# Designing a minibinder against a Cryobacterium HAD domain protein

Target, a HAD domain-containing protein from an unclassified Cryobacterium: MRARLYLDVDGVLNARNAKFIWGEATSTSMTIHHPGGYTDDFTIHWAPDLILALDVLRTKFDVELVWLTTWNENNFVLSHLVPTLQGLAGGRVLPYDPPFSPVIEASGWWKGRGLIKDQAASPTPFIWIDDQEVSLHGQKILTKTTGTPSLLIPTSPIAGLTPEHVEQMSEWLEGLPDDAKTN

Starting binder, 68 residues: SDDSGLSPADKEYLRNVVFLAYLFTLALKEAGDKEGFDRALADYIEFIDFLDPESYRIGQVYAKELLQ

The target site comprised a loop (Pro99, Phe100, Ser101) and helical residues including Pro102, Val103, Ile104, Ser107, Trp109, Arg113 and a stretch from Leu136 to Ile141. The binder met it with two helices. Every structure and outcome here was computed, and none was measured. Each mutant was made from, and compared with, the best design so far, called the incumbent.

## 1. D10N and D43E

Binder Asp10, in helix 1, lay against target Leu136. Asp43, in helix 2, touched target Pro99 and Phe100 and hydrogen-bonded to the backbone of Phe100 and Ser101. Predicted binding was essentially unchanged, so the starting design stayed. Asn10 kept its contact, while Glu43 preserved the hydrogen bonds and also reached Ile104 and Trp109. Both conservative changes seemed tolerated.

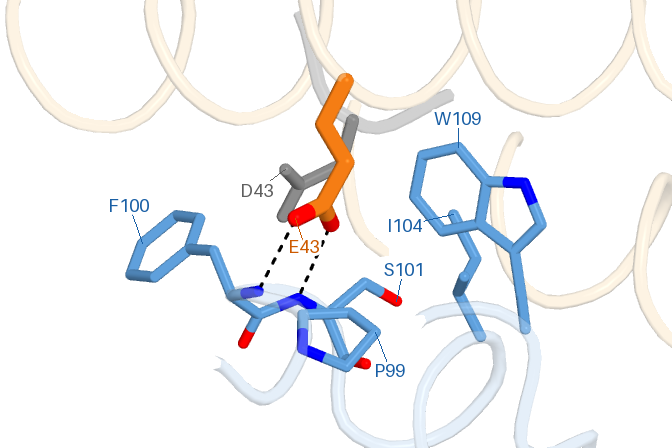
D43E beside target Pro99, Phe100, Ser101, Ile104 and Trp109, with the old side chain gray, the new one orange and target residues blue. Only one of the repeated predictions is pictured each time, with dashes for its possible hydrogen bonds; only those that persist from model to model count as bonds in the text.

## 2. L28A and F47Y

Binder Leu28 only grazed target Phe100, whereas Phe47 rested on Ile104 and Trp109. The mutant scored below the incumbent. Ala28 had no lasting target contact, and Tyr47 kept both partners. A hydroxyl may have been unwelcome in this nonpolar patch, though shortening Leu28 could also have been responsible.

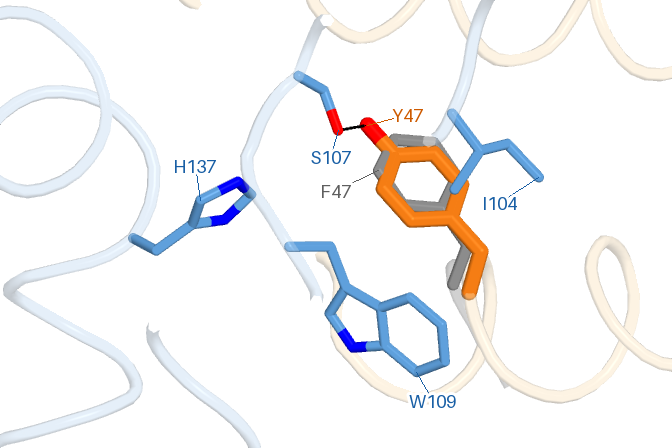
F47Y with target Ile104, Ser107, Trp109 and His137.

## 3. A40R and E46F

In helix 2, Ala40 touched target Phe100, and Glu46 lay against Trp109 while forming a salt bridge with Arg113. Predicted affinity decreased sharply, and no reliable binding arrangement emerged. Phenylalanine could not supply the salt bridge, and arginine may have crowded the space occupied by alanine.

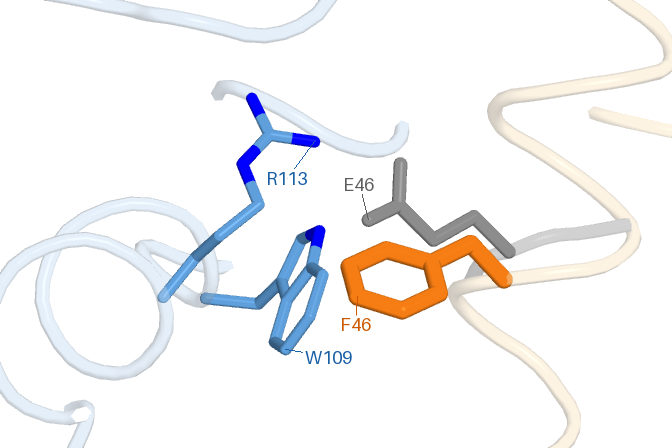
E46F with target Trp109 and Arg113.

## 4. L20I and F24K

In helix 1, Leu20 contacted target Val103, and Phe24 covered Phe100, Ser101 and Pro102. Predicted binding was greatly reduced. Ile20 still met Val103, but Lys24 made no steady contact. A flexible, charged chain was probably a poor substitute for a ring lying against the target loop.

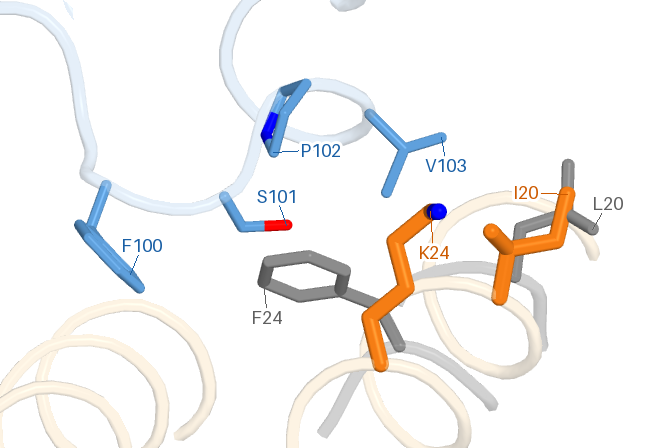
F24K and L20I with target Phe100, Ser101, Pro102 and Val103.

## 5. L14F and F50W

Binder Leu14 touched target Leu136, and Phe50 sat among Trp109, Ile116, Ile141 and Lys144. This mutant outperformed the incumbent in silico and replaced it.

Phe14 added a contact with target His137. Trp50 kept the old partners, added Gly112, Arg113, His137 and Lys140, and hydrogen-bonded to His137 and, through its backbone, to Lys140. Elsewhere, Asp43 stopped packing against Phe100. The larger rings plausibly filled the site better, with the indole also offering a hydrogen-bond donor, but their contributions could not be separated.

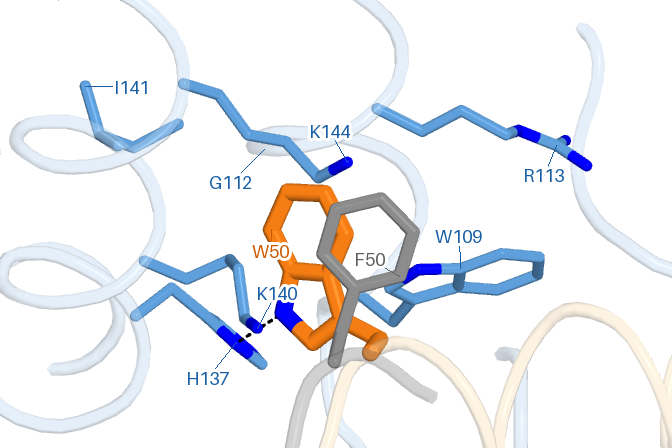
F50W among target Trp109, Gly112, Arg113, His137, Lys140, Ile141 and Lys144.

## 6. L20I and E46M

Binder Leu20 lay on target Val103, and Glu46 engaged Trp109 and Arg113. Predicted affinity decreased. Ile20 retained Val103 and Met46 retained Trp109, but the salt bridge disappeared, as did the contact of Trp50 with target Lys144. The missing charge was a likely cause, although isoleucine also suits a helix less well than leucine.

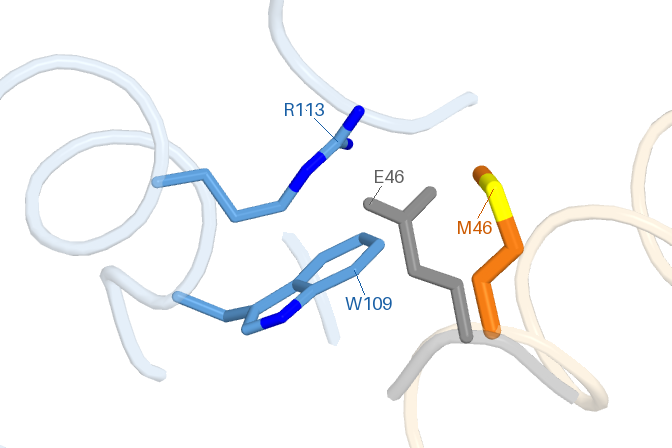
E46M with target Trp109 and Arg113.

## 7. G36R and L51P

Gly36, in helix 2, scarcely reached target Phe100, and Leu51, in the loop after that helix, brushed Lys140. Predicted binding was improved, and both mutations joined the incumbent.

Arg36 now lay against Phe100, whereas Pro51 had no persistent target contact, and Trp50 lost Ile141 and Lys144. Arginine can pack well on an aromatic ring and favors helices more than glycine does, while proline may have stiffened the loop. Either could have produced the gain.

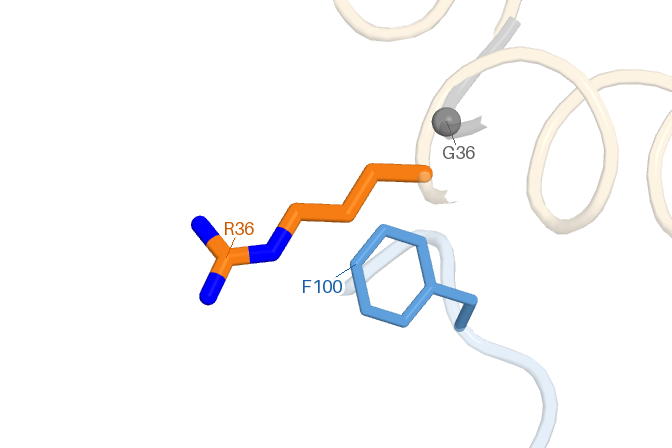
G36R beside target Phe100.

## 8. E46D and F47Y

Binder Glu46 paired with target Arg113, and both it and Phe47 touched Trp109, with Phe47 also meeting Ile104. The mutant scored far below the incumbent, and its placement on the target was uncertain. F47Y had accompanied a smaller decline in mutant 2, so the shorter aspartate may have added a penalty by failing to reach Arg113.

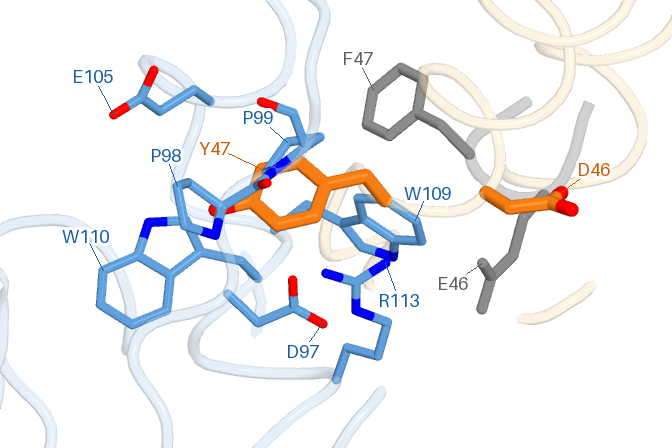
F47Y and E46D laid onto the earlier design's pose, near target residues including Pro99, Glu105, Trp109, Trp110 and Arg113.

## 9. F14L and L20R

Binder Phe14 contacted target Leu136 and His137, and Leu20 contacted Val103. A large decrease in predicted affinity followed. Leu14 made no steady contact, although Arg20 still touched Val103. Because leucine at 14 had reached Leu136 in the starting design, the charge beside nonpolar Val103 may have disturbed the fit of helix 1.

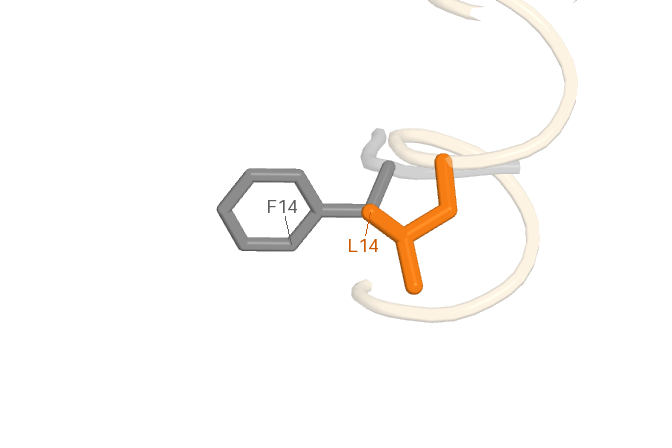
F14L with the old binder laid onto the new pose and no target residue close enough to be drawn.

## 10. Y13M and R36K

Binder Tyr13 spanned target Ser107 and Leu136, while Arg36 rested on Phe100. The pair underperformed the incumbent in silico. Met13 kept only Leu136, and Lys36 still met Phe100. The broad tyrosine ring perhaps bridged its two partners better, and lysine lacked arginine's flat guanidinium group for stacking.

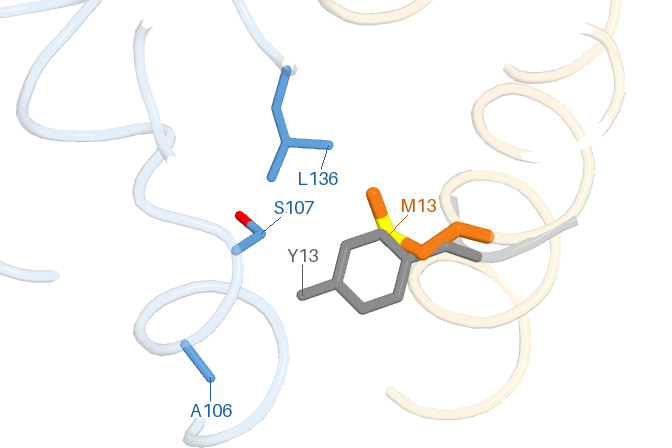
Y13M with target Ala106, Ser107 and Leu136.

## 11. L20E and W50F

Binder Leu20 touched target Val103. Trp50 contacted Trp109, Gly112 and Ile116 and hydrogen-bonded to His137 and Lys140. Predicted binding was severely reduced. Glu20 remained on Val103, Phe50 lost all stable contact, and binder Asp49 formed a salt bridge with target Lys144. Phe50 had packed well in the starting design, so a charge at 20 probably compounded the loss of the indole.

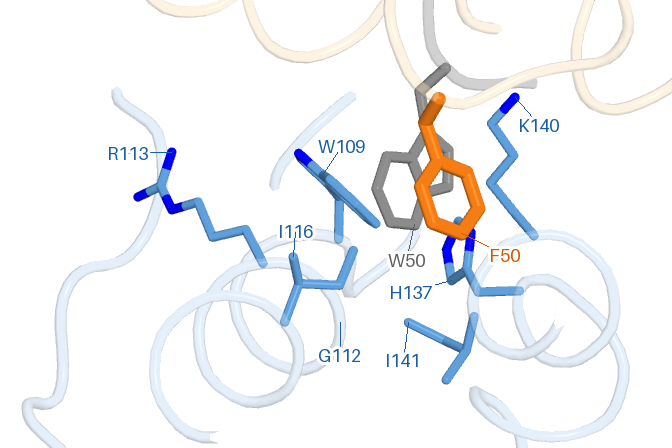
W50F among target Trp109, Gly112, Arg113, Ile116, His137, Lys140 and Ile141.

## 12. F14V and R39Q

Binder Phe14 lay against target Leu136 and His137, and Arg39 against Phe100. Predicted affinity decreased steeply, leaving no dependable model of the complex. Both replacements were shorter and may have weakened packing in two separate parts of the interface.

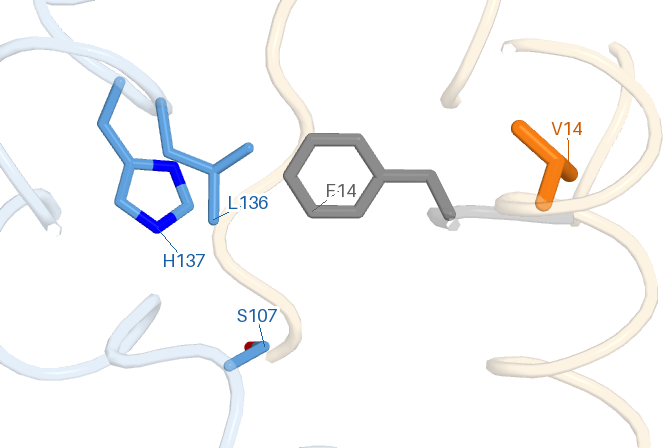
F14V laid onto the earlier design's pose, with target Ser107, Leu136 and His137.

## 13. F24L and Y44H

Binder Phe24 covered target Phe100 through Pro102, while Tyr44, in helix 2, made only glancing contact with Ile104. This mutant scored far below the incumbent and could not be positioned with confidence. No contacts were therefore available to explain the result.

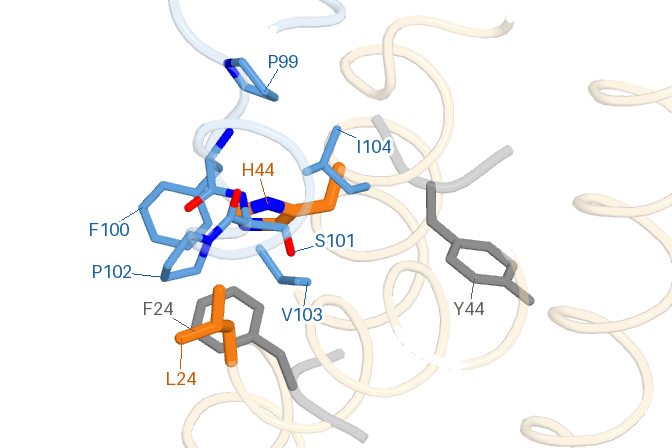
F24L and Y44H laid onto the earlier design's pose, with target Pro99 through Ile104.

## 14. F24L and R36L

Binder Phe24 and Arg36 both touched target Phe100, with Phe24 extending to Ser101 and Pro102. Predicted binding was reduced. Leu24 lost Pro102, Leu36 kept Phe100, and Trp50 regained Ile141. Leucine apparently covered the loop less fully than phenylalanine. The milder decline than in mutant 13 suggested that Y44H had been costly there, perhaps by disturbing the binder's own packing.

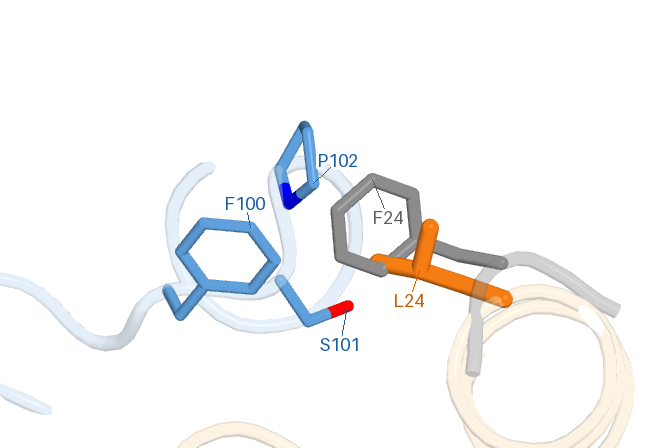
F24L with target Phe100, Ser101 and Pro102.

## 15. D10M and F47L

Binder Asp10 contacted target Leu136, and Phe47 contacted Ile104 and Trp109. The mutant underperformed badly in silico, with no trustworthy bound structure. Losing the ring beside Trp109 was a plausible cause, though methionine at 10 could not be excluded.

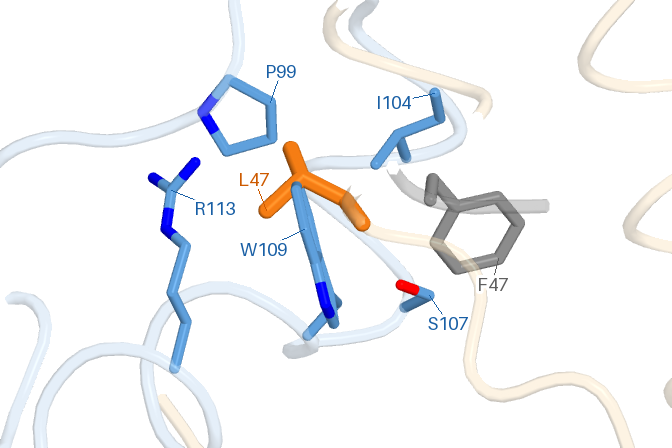
F47L laid onto the earlier design's pose, with target Pro99, Ile104, Ser107, Trp109 and Arg113.

## The final design

Mutant 7 was the best overall, carrying L14F, G36R, F50W and L51P. It scored far above the starting design, and its interface was predicted with confidence.

Final sequence: SDDSGLSPADKEYFRNVVFLAYLFTLALKEAGDKERFDRALADYIEFIDWPDPESYRIGQVYAKELLQ

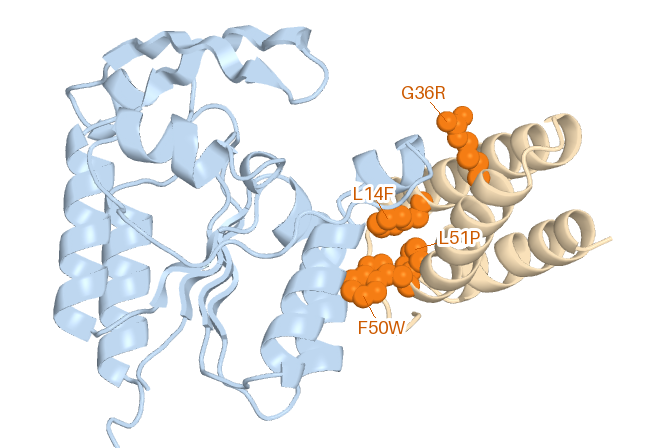
The final complex, with the target pale blue, the binder pale orange and side chains that differ from the start shown as orange spheres.

## What the predictions favored

Because mutations came in pairs, preferences at single positions remained inferences. On binder helix 1, the predictions favored aromatic rings: Tyr13 across target Ser107 and Leu136, Phe14 against Leu136 and His137, and Phe24 over Phe100 through Pro102. Between them, nonpolar Val17, Leu20 and Ala21 covered target Val103 and Ile104.

On helix 2, they favored arginines at 36 and 39 beside target Phe100, and aspartate or glutamate at 43 to bond with the loop backbone. Glu46 supplied the charge and reach for Arg113, Phe47 covered Ile104 and Trp109, and Trp50 combined broad packing with a hydrogen bond to His137. Proline suited the loop at 51.

The changes to avoid, on these predictions, were a charge at 20 or 24, a shorter or uncharged side chain at 46, a hydroxyl at 47, and smaller replacements for the aromatic side chains at 13, 14, 24, 47 and 50.